# Side-chain swaps in a minibinder for a YceI-like protein

The target is a lipid/polyisoprenoid-binding YceI-like domain-containing protein from Actinomycetota.

Target sequence: MTAPSSELAPLPLVPGTWTLDTAHSSVTFQIRHLGVTNVRGRFDTFSATLAVGESLQSVAVDASIDLASINTNQADRDAHLRSTDFFDLAAHPAMTFVSTSISGSGEEYELTGDLSINGVTKPVTFAVEFYGVDTHPADGRVRSGFSATGEIKRSDYGINFNMPLGAGKLALADKVKIELDLQFIAP

Starting binder: MLSISLEEVTDAETVEEFAREALRRKVREEGIDAGEEVEEIVEAFVEYYKEGYYEPVKKVLLFLL

Predicted structure:
């Protein structure tokens, strides 16, 4: 039996705390509606940090998303999404993610962490693509680029708004697809 | 773009009119052939409205906007 390796190749990023460039990042979601259409939206206010150390295992991601910033480009729908049918904004105004582990190499990683919504915390895993680094011409600062996808079941977080349509069909799917485009600014 | 607004939905006839038009538009935007499913969904909304579920129906219809 060979000894297990405890070392994975680190992200090719300068060690330190990288901060999210919100102007060049997006947090989006999609949910199936009525089985035949999709509702798509985003959150306009969010923040995150990426801590990079000497090994892959030292990577830590912390994120906070202001739930009131939900935006589906329809004011009445957005007002309903901000109601207690979906979120407990009075007690839990933010959705948070705290990473717990990462695996992968090169350009493809899986990032697992604790996602908290409405006071309920569940593990979620994102599939992450790393695009590398580049120096942004506007400010001369180095940025790292990523995309990530994942999915959750909203019922796991107590978000049960729905309407049965007969034959076992529901008006809104339980699965929420999450798509992230992220740029982090070097320390 | 819809013939009536959600604020004008006040009875089963206007539920049917709104839901059918909005759903057909949304299905067309997605490129999906779902005509039979559209009519089944519209019928479900109409039945819910007749049973007195006015606000729940309107809340779900919001997602078609």
């Amino acid at each position: 039996m060979t000894a297990p390796s405890s070392e994975l190749a680190p992200l090719p990023l300068v060690p330190g705390t990288w901060t999210l460039d919100t102007a060049h990042s997006s947090v989006t979601f999609q949910i199936r509606h009525l089985g035949v259409t999709n509702v798509r939206g985003r959150f306009d206010t969010f923040s995150a940090t990426l801590a990079v150390g000497e090994s892959l295992q030292s990577v830590a991601v912390d994120a906070s998303i202001d739930l009131a910033s939900i935006n589906t480009n329809q004011a009445d729908r957005d007002a309903h999404l901000r109601s207690t049918d979906f979120f407990d904004l009075a007690a839990h105004p933010a959705m948070t993610f705290v990473s717990t582990s990462i695996s992968g190499s090169g350009e493809e990683y899986e990032l697992t962490g604790d996602l908290s919504i409405n006071g309920v915390t569940k593990p979620v895993t994102f599939a992450v693509e790393f695009y590398g680094v580049d120096t942004h011409p506007a400010d001369g600062r180095v940025r790292s680029g990523f995309s990530a996808t994942g999915e959750i079941k909203r019922s796991d977080y107590g978000i049960n708004f729905n309407m049965p349509l007969g034959a076992g069909k529901l008006a809104l799917a339980d699965k929420v697809k999450i798509e992230l485009d992220l740029q982090f600014i070097a320390p | 773009m819809l013939s009536i607004s959600l604020e004008e939905v006040t009875d089963a006839e206007t539920v049917e009119e709104f839901a059918r038009e909005a759903l057909r538009r949304k299905v067309r935007e997605e490129g999906i052939d779902a005509g039979e499913e559209v009519e089944e969904i519209v019928e479900a909304f109409v039945e819910y409205y007749k049973e007195g579920y006015y606000e729940p129906v309107k809340k779900v219809l919001l997602f078609l906007l």

All structures and binding effects here are computed, not measured.

## R25H

The binder's Arg25, in helix 1, has no stable contact with the target. What does R25H do to complex formation?

Result: It is predicted to be about the same.

Histidine makes no lasting contact either, which probably explains the indifference. The starting binder remains the baseline.

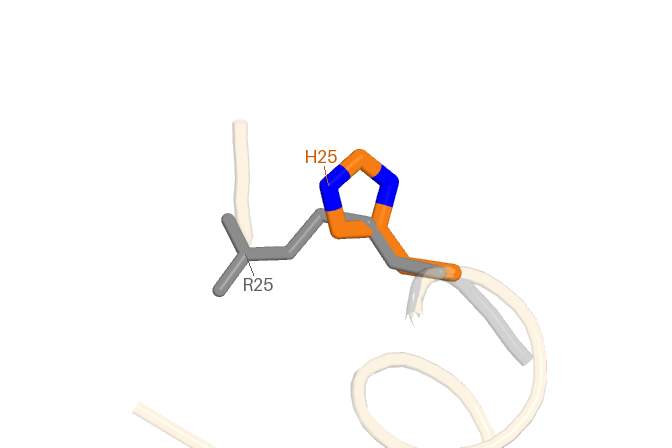
R25H, with no target residue near enough to draw; close-ups show old side chains in gray, new ones in orange and target residues in blue. Each close-up shows one of several predicted models, with close polar atoms joined by dashes; only those that persist from model to model count as bonds in the text.

## L65T

The binder's last residue, Leu65, rests against the target's Gln74. Tighter or looser binding after L65T?

Result: Looser, by prediction.

The design has no reliable docked position and is dropped. Threonine, short and polar, may cover too little of the target here.

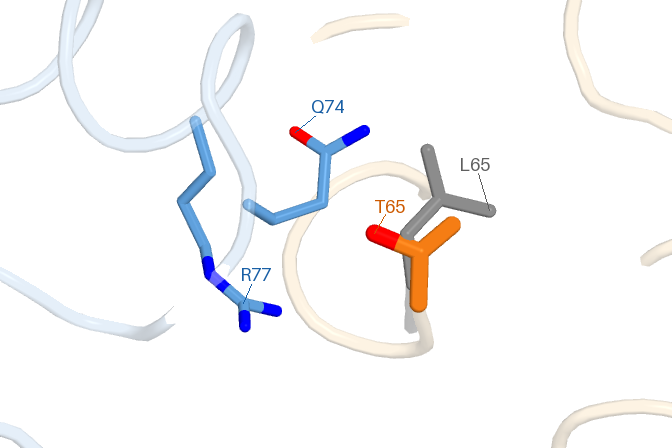
L65T beside the target's Gln74 and Arg77.

## V27I

Val27, in the binder's helix 1, leans on Val36 in a target strand. Does V27I raise, lower or preserve binding?

Result: It roughly preserves predicted binding.

Isoleucine only grazes the target's Thr37, and the binder's Leu23 loses touch with target Leu34. The added carbon seems to buy no useful packing, so the baseline stays.

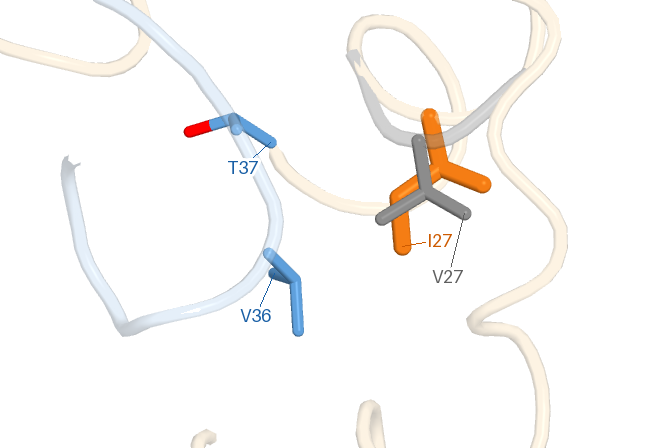
V27I with the target's Val36 and Thr37.

## L23H + V27I + K59R + L62N

The binder's Leu23 and Val27 meet target Leu34 and Val36, respectively. In binder helix 3, Lys59 lies against the target's His80 and Phe161 and forms a salt bridge with Asp85. Binder Leu62 covers target Asp76, Arg77 and His80. How do these swaps affect complex formation?

Result: It is predicted to be strongly disfavoured.

No convincing arrangement emerges, and the baseline stands. V27I was neutral alone, so suspicion falls on the other swaps, two of which replace a packed leucine with a polar residue.

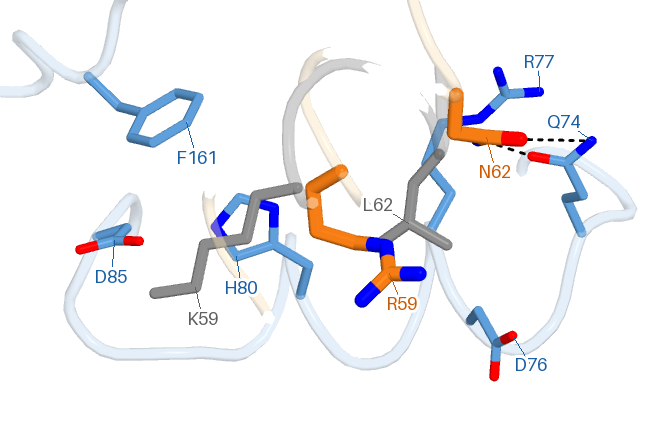
L62N and K59R among the target's Gln74, Asp76, Arg77, His80, Asp85 and Phe161.

## E30D + E37L + A44E + L62M

The binder's Glu30 touches target Thr37 and pairs with Arg40. In binder helix 2, Glu37 meets target Val36 and Ala44 meets target Leu165. Binder Leu62 sits on the target helix bearing Arg77. Tighter or looser?

Result: The prediction is looser.

The binder's placement becomes uncertain, and the swaps are discarded. Aspartate may be too short for the salt bridge, or glutamate may suit Leu165 poorly, but the effects cannot be separated.

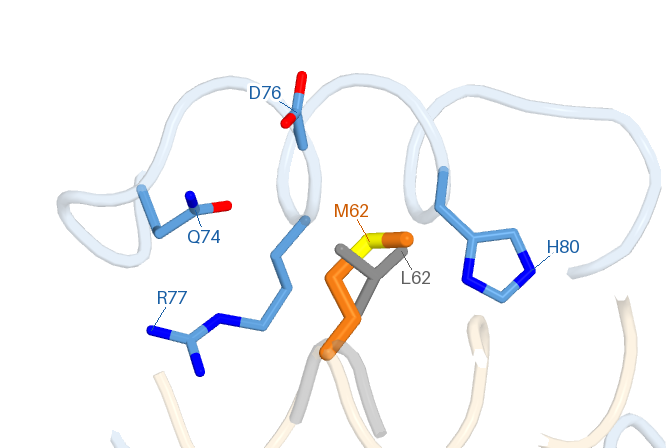
L62M near the target's Gln74, Asp76, Arg77 and His80.

## K26F + Y48V

The binder's Lys26 lies along target Thr37. Its Tyr48, in helix 2, presses on the target's Met163 and Pro164 and hydrogen-bonds to the Pro164 backbone. Is binding raised, lowered or preserved?

Result: Predicted binding is lowered.

The complex cannot be modelled with confidence, so neither swap is kept. Valine lacks tyrosine's reach and broad ring, although removing the lysine could also contribute.

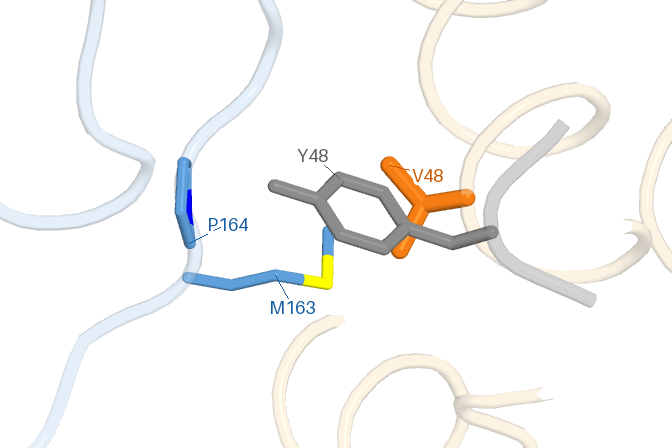
Y48V opposite the target's Met163 and Pro164.

## V27L

The baseline still has Val27 against the target's Val36. What does leucine here do to complex formation?

Result: Complex formation is predicted to be favoured.

Binder Leu27 spans both Val36 and Thr37 of the target. Binder Lys26 gains a hydrogen bond to the target's Asn38 backbone, and the backbone of binder Leu65 gains one to target Arg77. Leucine branches farther from the backbone than valine or isoleucine, which may let it fit this strand better. This design becomes the baseline.

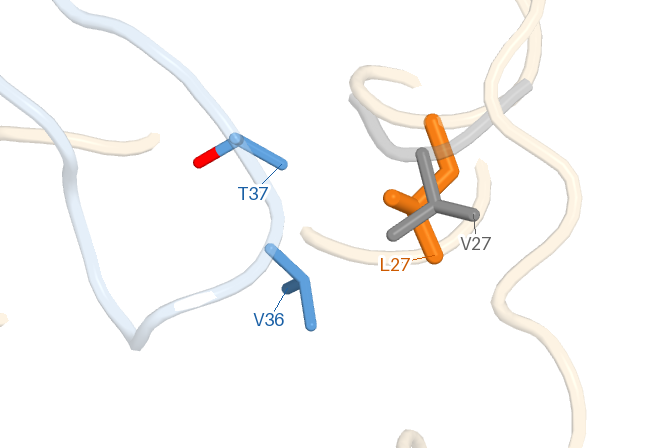
V27L with the target's Val36 and Thr37.

## F45E + K59V

Phe45, in the binder's helix 2, nestles against the target's Leu34 and Met163. Binder Lys59 meets target His80, Phe161 and Asp85. Tighter or looser after both swaps?

Result: Much looser, as modelled.

No dependable binding geometry remains, and the pair is dropped. Glutamate brings charge to a greasy patch, while valine cannot form the salt bridge. Either could be costly.

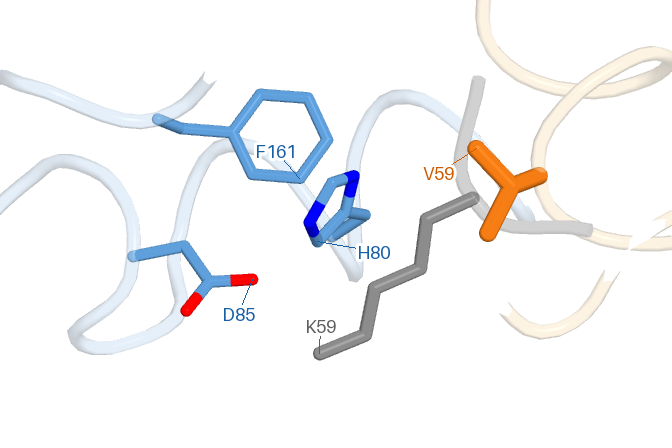
K59V, laid onto the earlier design's pose, with the target's His80, Asp85 and Phe161.

## L27H + K59R + L62F + F63L

The binder's Leu27 covers target Val36 and Thr37, while its Lys59 and Leu62 both meet target His80. Binder Phe63 sits among the target's His33, Val39, Arg77, Leu81 and Leu172. Do these swaps raise, lower or preserve binding?

Result: They lower predicted binding sharply.

The docking is unreliable, and the baseline holds. Leucine may underfill the space around Phe63, and histidine removes a helpful leucine at 27, but no single swap can be blamed.

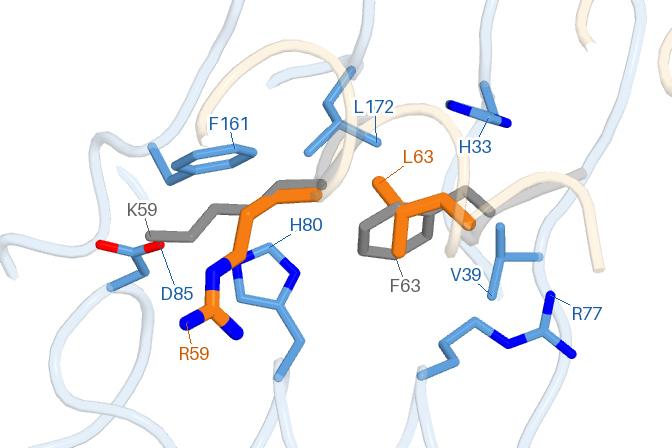
F63L and K59R with the target's His33, Val39, Arg77, His80, Asp85, Phe161 and Leu172.

## P56E + V60Q

In the binder's helix 3, Pro56 just brushes target Met163. Binder Val60 contacts the target's Phe161, Met163 and Ala171, and its backbone hydrogen-bonds to His33. How does complex formation respond?

Result: It is predicted to be favoured.

Gln60 keeps that packing and now bonds to His33 through its side chain, while binder Phe63 picks up target Phe161. Glu56 remains peripheral, though replacing proline may steady the helix. Either swap could help, and both join the baseline.

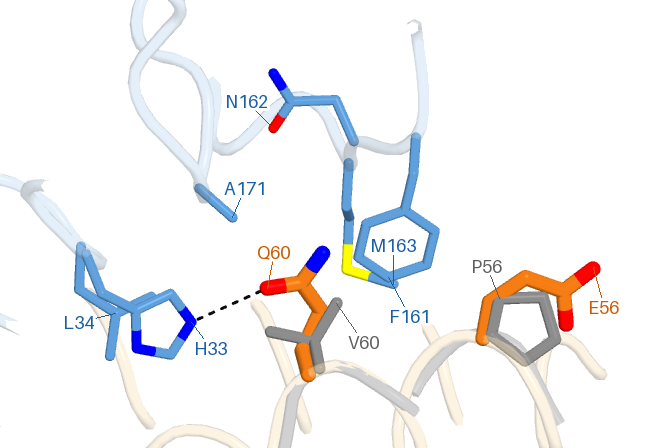
V60Q and P56E near the target's His33, Leu34, Phe161, Asn162, Met163 and Ala171.

## F45Y + L62T + L64M + L65Y

The binder's Phe45 touches target Leu34 and Met163. Near the binder's end, Leu62 meets target Asp76, Arg77 and His80, Leu64 meets target His33 and Leu34, and Leu65 meets target Gln74. Tighter or looser?

Result: Looser, according to the prediction.

On the binder, Tyr45 trades target Leu34 for Leu165, Thr62 loses target His80, and Met64 makes only glancing contact. Binder Gln60 also gives up its bond to target His33. New hydrogen bonds, including one from binder Tyr65 to target Asp76, apparently do not repay these losses. The baseline is unchanged.

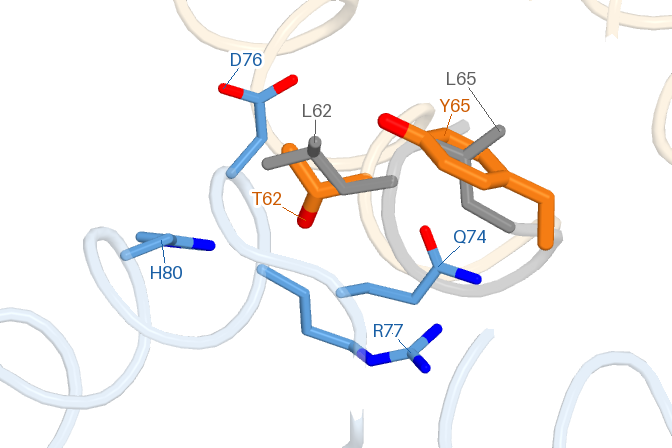
L62T and L65Y with the target's Gln74, Asp76, Arg77 and His80.

## A34L + K59Y

Ala34, in a binder loop, touches the target's Val36, and binder Lys59 pairs with target Asp85. Is binding raised, lowered or preserved?

Result: It is expected to be lowered.

The binder's new Leu34 still meets Val36, and its Tyr59 still lies against target His80 and Phe161, but the salt bridge is gone. Binder Glu37 also loses Val36, and binder Gln60 loses target Ala171. The missing charge pair is a plausible cause, though not an isolated one. Neither swap is kept.

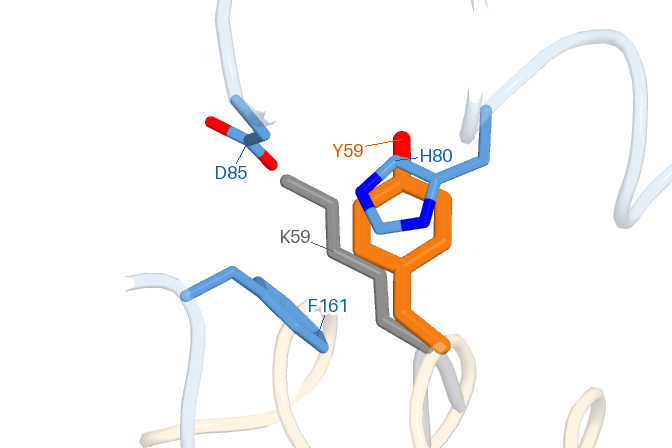
K59Y with the target's His80, Asp85 and Phe161.

## E7K + I32V + G35E + E51A

The binder's loop residue Ile32 skims target Val36. Its Glu7, in a loop, and Gly35 and Glu51, in helix 2, have no stable target contacts. What happens to complex formation?

Result: The prediction favours it.

Val32 still only skims Val36, and the others stay clear of the target, so the contacts do not explain the gain. All four enter the baseline.

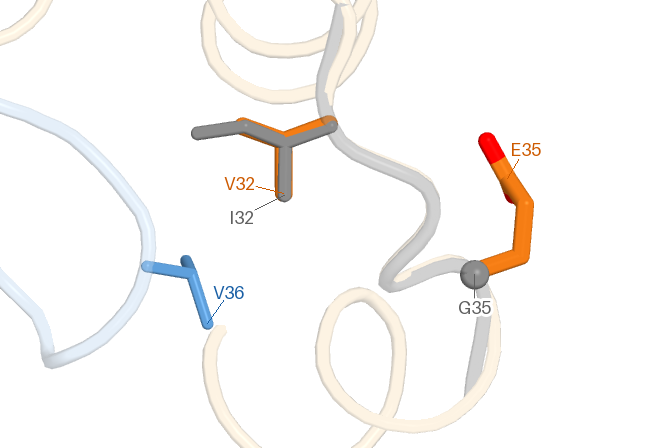
I32V and G35E, with the target's Val36.

## Q60L

The binder's Gln60 hydrogen-bonds to target His33 and rests on Phe161, Met163 and Ala171. Tighter or looser with leucine?

Result: Predicted binding is looser.

Leucine keeps the packing and adds target Leu172, but bonds to His33 only through its backbone, as valine did. Binder Phe63 also loses target Phe161. A polar tip seems to be worth more here than extra hydrophobic contact, so Gln60 stays.

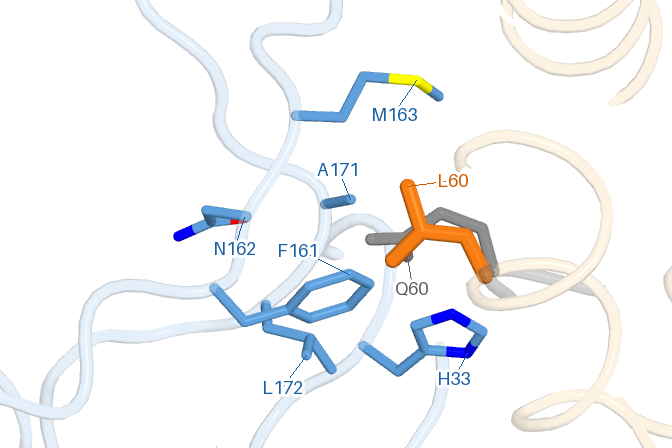
Q60L among the target's His33, Phe161, Asn162, Met163, Ala171 and Leu172.

## E36G + Y53G

Neither Glu36, in the binder's helix 2, nor Tyr53, in a binder loop, holds a contact with the target. Do two glycines raise, lower or preserve binding?

Result: They raise predicted binding.

Neither glycine engages the target. Binder Ala44 regains contact with target Leu165, while binder Tyr48 loses its hydrogen bond to target Pro164. Helix 2 may settle differently, but the contacts offer no clear explanation. Both swaps are kept.

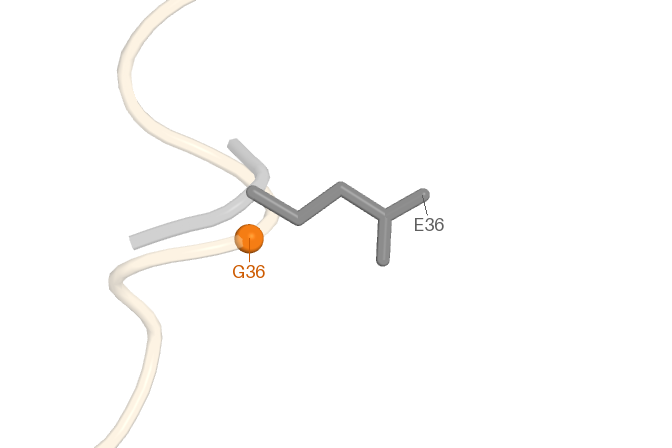
E36G, with no target residue near enough to draw.

## What this target wants

The best design carries E7K + V27L + I32V + G35E + E36G + E51A + Y53G + P56E + V60Q. It is predicted to bind far better than the starting binder, with a confidently modelled interface.

Final binder: MLSISLKEVTDAETVEEFAREALRRKLREEGVDAEGEVEEIVEAFVEYYKAGGYEEVKKQLLFLL

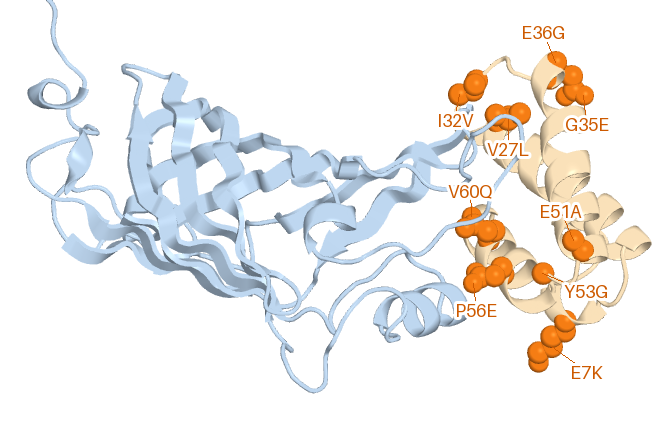
The final complex, with the target pale blue, the binder pale orange and side chains that differ from the start as orange spheres.

At the binder's end, the predictions favour Phe63 amid the target's His33, Val39, Leu81, Phe86, Phe161 and Leu172, with leucines at 62, 64 and 65. Just before them, they favour binder Gln60, which combines packing with a hydrogen bond to target His33, and binder Lys59, paired with target Asp85.

In binder helix 1, they favour Leu27 over valine or isoleucine against target Val36 and Thr37, flanked by Lys26 and by Glu30, which pairs with target Arg40. Helix 2 keeps the aromatic Phe45 and Tyr48 against target Met163. Support for particular residues is clearest at binder positions 27, 60 and 65, where swaps were tested alone.

The predictions argue against threonine at 65 and leucine at 60. More tentatively, they argue against removing salt bridges, shrinking the aromatics or placing charge against hydrophobic patches.